Interviewer: The starting design is a 90-residue minibinder against a bacterial HTH arsR-type domain-containing protein.

Target: MSETVDVFSALANPTRRELLRLLLDGPRPVQELADHFDLRRPSVSEHLRVLKDAGLVGEQREGRQRYYRLRAAPLREVSDWLTPYEQFWRGRLSAFGELLDERES

Starting binder: PTFPEELAEILDKDIIAPLYNMILEQVKKEPGEKTKDVMKVIFDIFREKYLRDLRSTLEEAGKGEHADEVVSLADKHWKKHLAMLKKALQ

This is the structural model for those sequences.
Amino acid sequence: MSETVDVFSALANPTRRELLRLLLDGPRPVQELADHFDLRRPSVSEHLRVLKDAGLVGEQREGRQRYYRLRAAPLREVSDWLTPYEQFWRGRLSAFGELLDERES
Amino acid sequence: PTFPEELAEILDKDIIAPLYNMILEQVKKEPGEKTKDVMKVIFDIFREKYLRDLRSTLEEAGKGEHADEVVSLADKHWKKHLAMLKKALQ
């Protein structure tokens, strides 16, 4: 329970959410992640540290580079938390779409 | 009201306001500063996803000419509920 709250706290920042999106396709070195943002590298490294402390990313050294990779397990807990709200939204949006098909614009 | 205003009101009553209430009920169930932070993030995630899905739904239904206005009006309703949530969580 407290780990779930820590994961959500780490996700509260839009930059950290975008960092995670960049990692969906696989591990990336810190410099590549930093290059995506108009931010200084120490700021990106601090965001990565927060994500690492929350268990959302793992760090690996290969030679002289540090790579970060996504950790799926905490995201499954987030997904489980969000599922009832997403199911509600999907159902209601589907009904809205049907209403649009029945109405002339 | 205009057609886009009518649609945005339907979205508020049938979707946005009920989602706000579901979120508020969770905060009441588990009060605390961390819960408040989590619910704000959840509300932000839903906003981003819902506006994107709403636009796609409008376009798929042939209402693309109205999409910008309906999405903007729906987001106005969403921001109203966000302000209410922040006040409730003080």

How does the binder sit?

Designer: Its first helix lays L7, I10, L11, I15, P18, L19 and M22 along a largely hydrophobic target surface that includes Y85, F88, W89, L93, F96 and L100. Its second helix runs from target V5 and F8 past W81 and W89 to L100, where binder K63 joins from the third. These structures and all the outcomes are computed, so they are plausible estimates rather than measurements.

Interviewer: Round one pairs E6N and I15M in the first helix. Binder E6 forms a salt bridge with target R103, and I15 rests against target W89, R92 and L93. Would binding suffer?

Designer: No, it is predicted to hold steady. N6 has no stable contact, while M15 keeps the same partners. Methionine seems an adequate hydrophobic substitute and the salt bridge dispensable, though neither mutation appears alone. The starting design remains the parent sequence, the best so far and the basis for the next round.

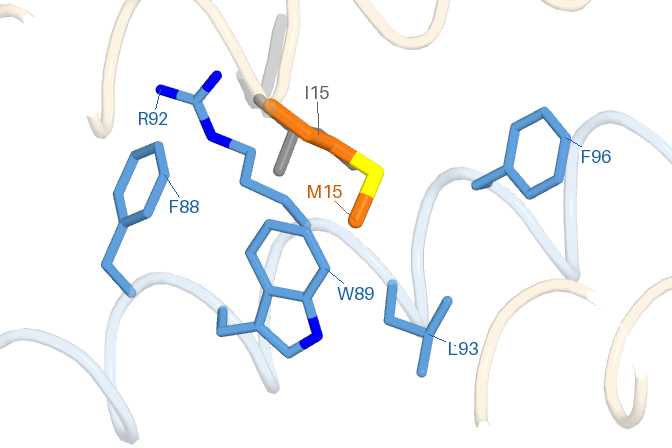
I15M is shown near target W89, R92 and L93, with the old side chain gray, the new one orange and target residues blue. Throughout, dashed lines are the polar contacts of just the one model drawn; the text counts only contacts that most of the models share.

Interviewer: Binder E65, in the third helix, only grazes target S105. Would E65Y make a stronger or weaker binder?

Designer: Neither; the prediction is comparable to before. Tyrosine finds no lasting partner, probably because it lies too far out to bury its ring.

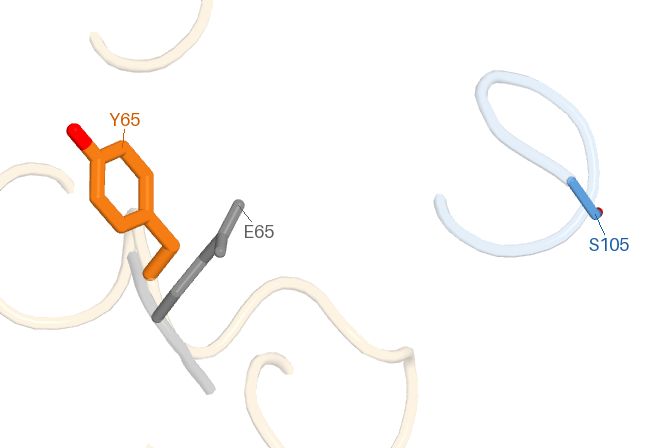
E65Y is shown beside target S105.

Interviewer: Is a smaller residue worth having at that spot, with E65S?

Designer: Not for binding; no change is expected. Serine makes no stable contact either, and contacts elsewhere are both gained and lost. This position seems to matter little, and E65 stays.

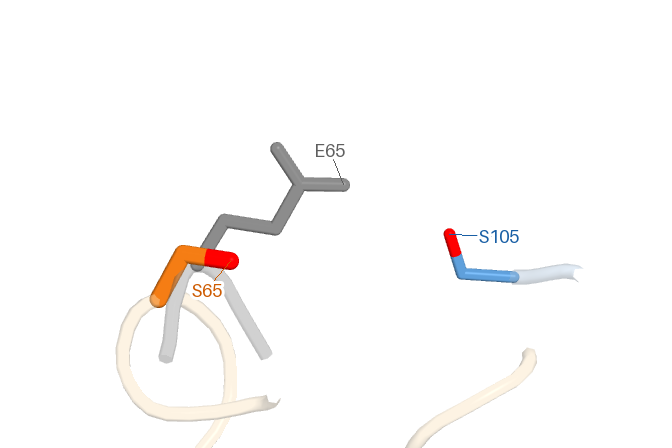
E65S is shown beside target S105.

Interviewer: Binder T57, in the second helix, touches target L93. Is binding lost with T57V?

Designer: No, it is predicted to be preserved. Valine has a similar branched shape, which may explain why it still meets target L93. Binder L58 loses contact with target F96, and the mutation is not kept.

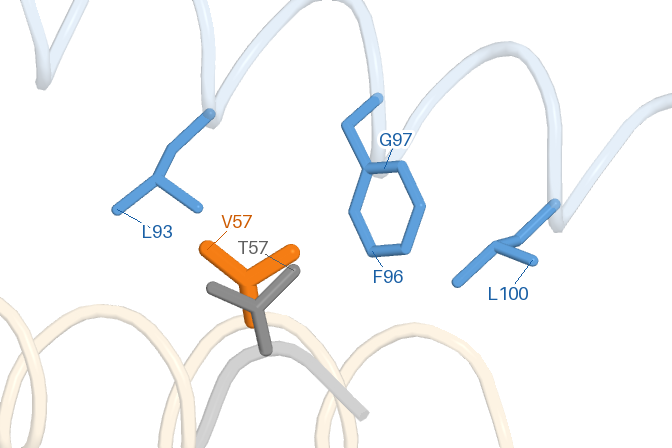
T57V is shown with target L93, F96, G97 and L100.

Interviewer: Binder A88, in the third helix, has no stable target contact. Would binding suffer with A88K?

Designer: No, it is expected to stay level. Lysine makes no contact either, so the added charge is presumably too distant to matter. The parent sequence stands.

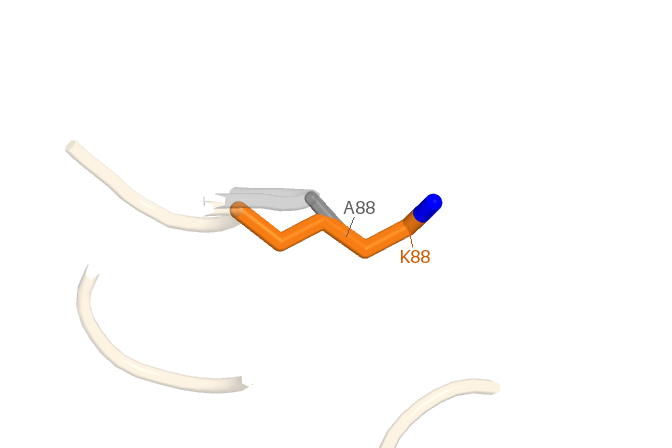
A88K is shown with no target residue near enough to draw.

Interviewer: Binder M22 lies against target Y85 and F88, and binder L54, in the second helix, against target F96. With M22L and L54M together, stronger or weaker?

Designer: Neither, by the prediction. L22 keeps both aromatic partners, while M54 meets target W89 instead of F96. Both mutations preserve hydrophobic character, which may be why the pair is tolerated. Neither carries forward.

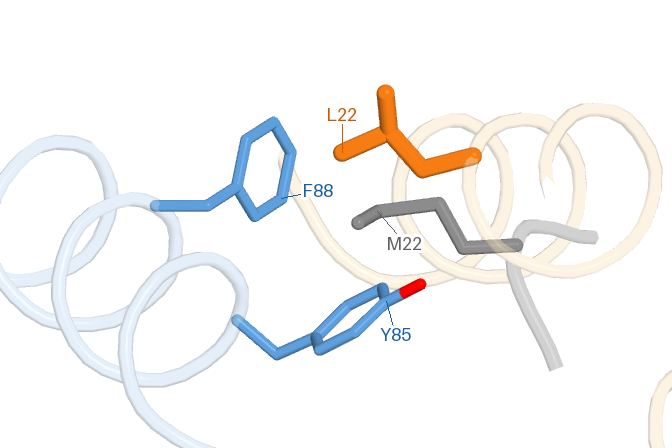
M22L is shown against target Y85 and F88.

Interviewer: Binder K63 touches target L100 and hydrogen bonds to the backbone of target R103. Is K63L worth it?

Designer: Not for binding, which is modelled as about the same. Leucine keeps the L100 contact, but its side chain cannot form the hydrogen bond, suggesting that bond adds little. K63 stays.

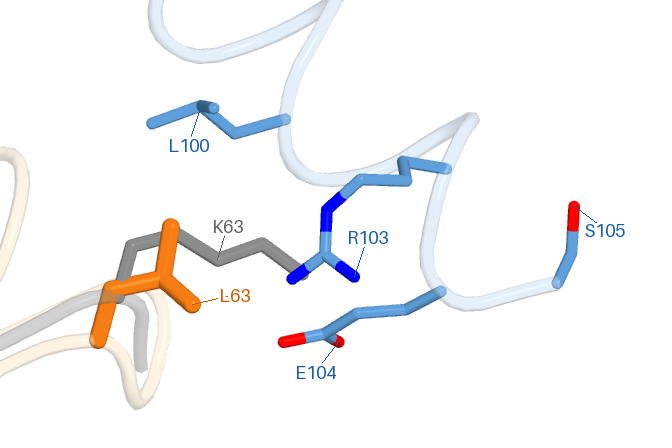
K63L is shown with target L100, R103, E104 and S105.

Interviewer: Binder F3, in the first helix, touches target S105, and binder V38, in the second, meets target V5 and F8. Is binding lost with F3H plus V38F?

Designer: No, the prediction has it preserved. H3 has no steady partner, and F38 sits against target F8 and W81. The aromatic packing might offset the lost contacts, or both changes might be minor. The parent sequence is unchanged.

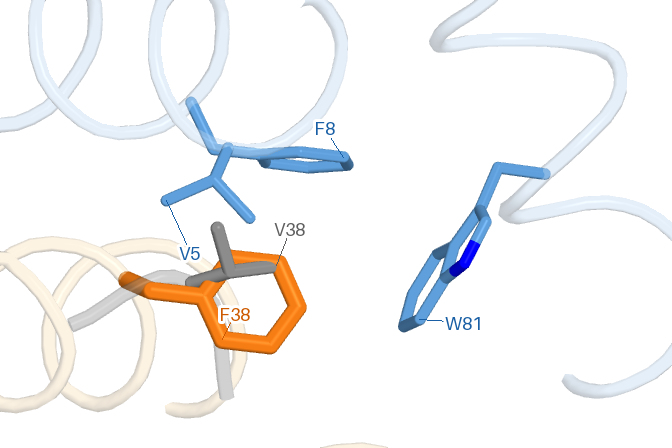
V38F is shown with target V5, F8 and W81.

Interviewer: Round nine has D37L and A61H, toward opposite ends of the second helix. Binder D37 has no stable contact, and A61 touches target L100. Would binding suffer?

Designer: No, it is actually predicted to improve. L37 reaches target F8. H61 nestles against target G97, L100 and D101, hydrogen bonding to D101 and the G97 backbone. Leucine plausibly suits an aromatic neighbor better than aspartate does, and histidine offers polar contacts that alanine cannot. The credit can't be divided between them, and both enter the parent sequence.

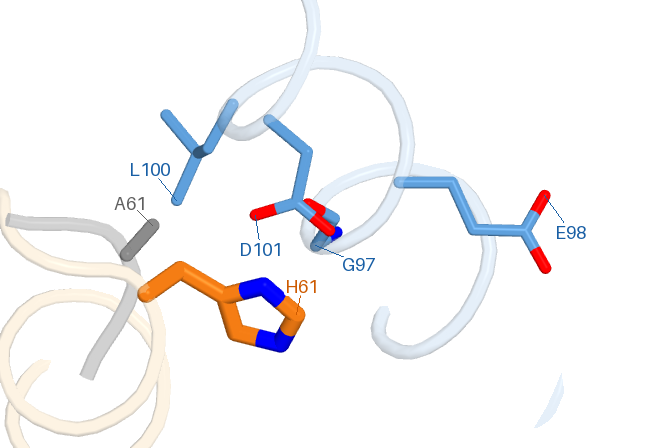
A61H is shown with target G97, E98, L100 and D101.

Interviewer: Binder K49, midway along the second helix, lies against target E86. Would you call the K49P variant stronger or weaker?

Designer: Stronger, as predicted, so P49 carries forward. It contacts target W89, while binder M39 gains target Y85 and binder L54 gains target L93. That comes despite binder E48 losing salt bridges to target R17 and R21, and binder L37 leaving target F8. Proline often bends a helix, and here it may seat this one better against the hydrophobic surface.

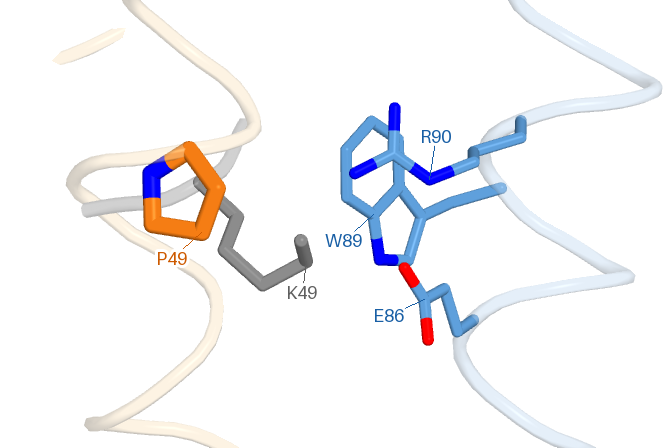
K49P is shown with target E86, W89 and R90.

Interviewer: Back in the first helix, binder L11 touches target F96. Is L11Y worth it?

Designer: Probably not; binding is predicted to fall. Tyrosine keeps F96 and hydrogen bonds to target W89, but binder L7 loses F96 and binder F46 loses W89. The larger ring may disturb the packing around it, so leucine stays.

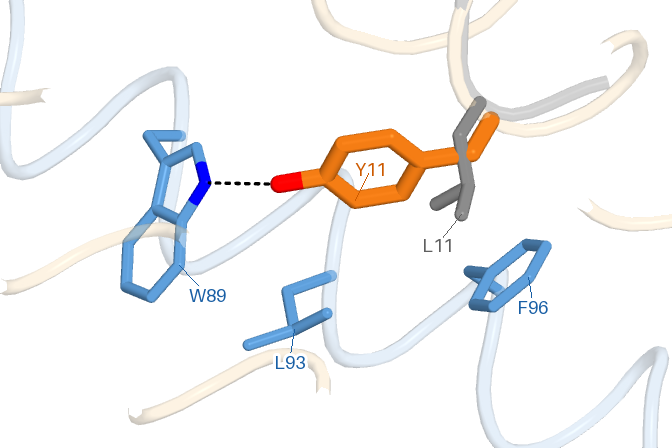
L11Y is shown with target W89, L93 and F96.

Interviewer: Binder I15 sits among target W89, R92 and L93. Is binding lost with I15E?

Designer: Yes, predicted binding declines. Glutamate still touches R92 and L93, but it loses W89 and forms no salt bridge with the arginine. Since methionine is tolerated in round one, the likely problem is a charge in a mostly hydrophobic site. I15 is retained.

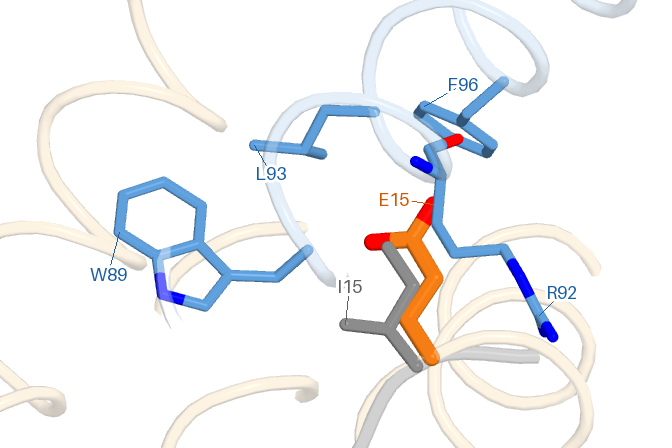
I15E is shown with target W89, R92, L93 and F96.

Interviewer: L11F replaces the binder leucine beside target F96 with a ring that has no hydroxyl. Would binding suffer?

Designer: Yes, it is expected to, and the parent sequence stands. F11 touches target W89 and F96, but again binder L7 loses F96 and binder F46 loses W89. Both aromatic replacements share those losses, which points to ring bulk as the likely cause.

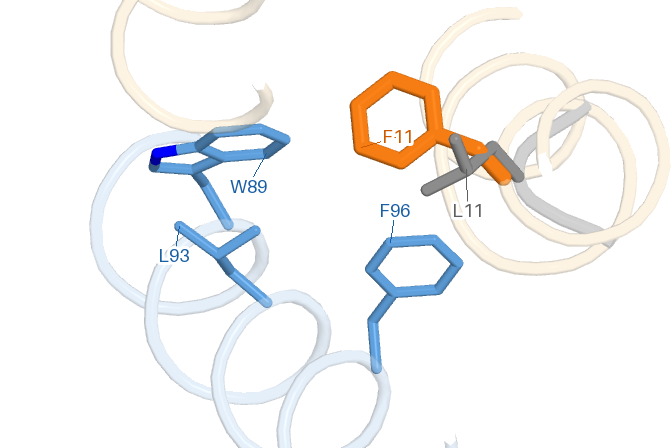
L11F is shown with target W89, L93 and F96.

Interviewer: K63L comes up on the current parent sequence, where the lysine touches target L100 and S105 and bonds to the backbone of target R103. Stronger or weaker?

Designer: Neither; computed binding is comparable. Leucine holds only L100, and binder E6 loses its salt bridge to target R103. These polar links at the edge again look dispensable. The mutation is not kept.

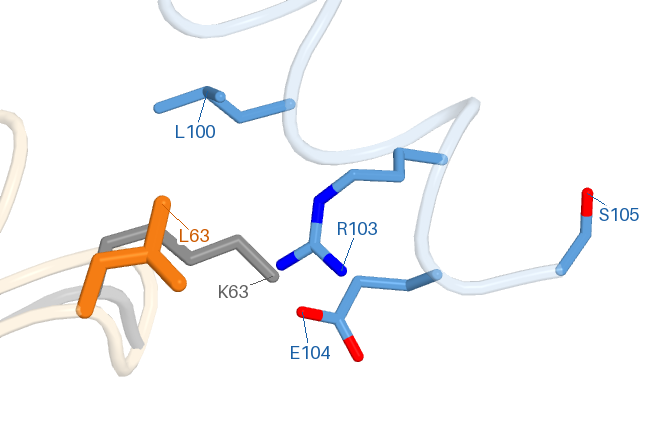
K63L is shown near target L100, R103, E104 and S105.

Interviewer: Binder M22 still rests on target Y85 and F88. Is M22N worth it?

Designer: Not for binding; little change is expected, so M22 stays. The shorter, polar asparagine only brushes the two rings. The contacts don't explain why giving up that packing costs so little.

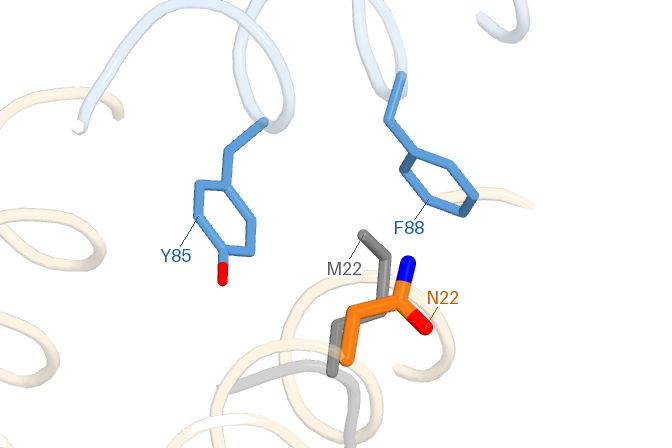
M22N is shown beside target Y85 and F88.

Interviewer: Binder F46, in the second helix, contacts target L82, Y85, E86 and W89. Is binding lost with F46A?

Designer: No, a gain is predicted, and A46 joins the parent sequence. Alanine keeps only W89, but binder L19, Q26 and L37 pick up target W89, W81 and F8, respectively. Binder R52 also no longer sits close to the like-charged target R90. Some other contacts go, including binder L54 with target F96, yet removing the ring may let the helices settle better overall.

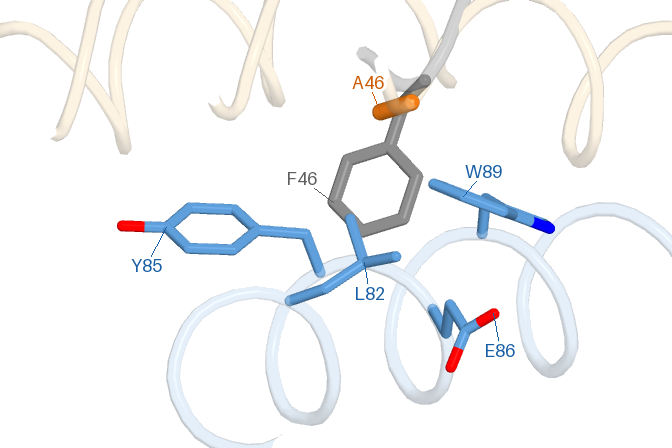
F46A is shown with target L82, Y85, E86 and W89.

Interviewer: Which design ranks best overall?

Designer: The one carrying D37L, F46A, K49P and A61H. It is predicted to bind far better than the start, with a confidently modelled interface.

Its sequence: PTFPEELAEILDKDIIAPLYNMILEQVKKEPGEKTKLVMKVIFDIAREPYLRDLRSTLEEHGKGEHADEVVSLADKHWKKHLAMLKKALQ

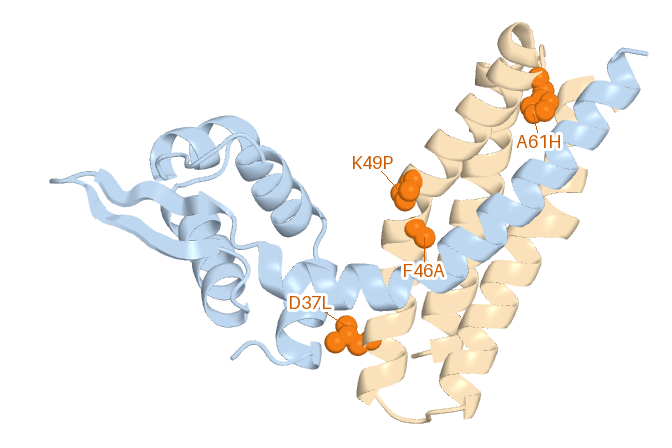
The whole final complex shows the target in pale blue, the binder in pale orange and side chains that differ from the start as orange spheres.

Interviewer: So what does this target want from a binder?

Designer: The predictions favor hydrophobic side chains sized to fit around its aromatic residues. On the first helix, binder L7, I10 and L11 cover target F96, while binder I15 and L19 meet target W89. On the second, binder L37, V38, V41 and I42 surround target F8, and binder Y50 and L54 cover target L93. Many of those roles rest on modelled contacts alone.

Near target W89, the predictions favor compact residues, with alanine at binder position 46 and proline at 49. They also favor leucine at 37 together with a histidine at 61 that hydrogen bonds to target G97 and D101. Binder positions 22, 57, 63, 65 and 88 tolerate the replacements seen here without a predicted gain. What they disfavor is an aromatic ring at binder position 11, a negative charge at 15 and a bulky phenylalanine at 46.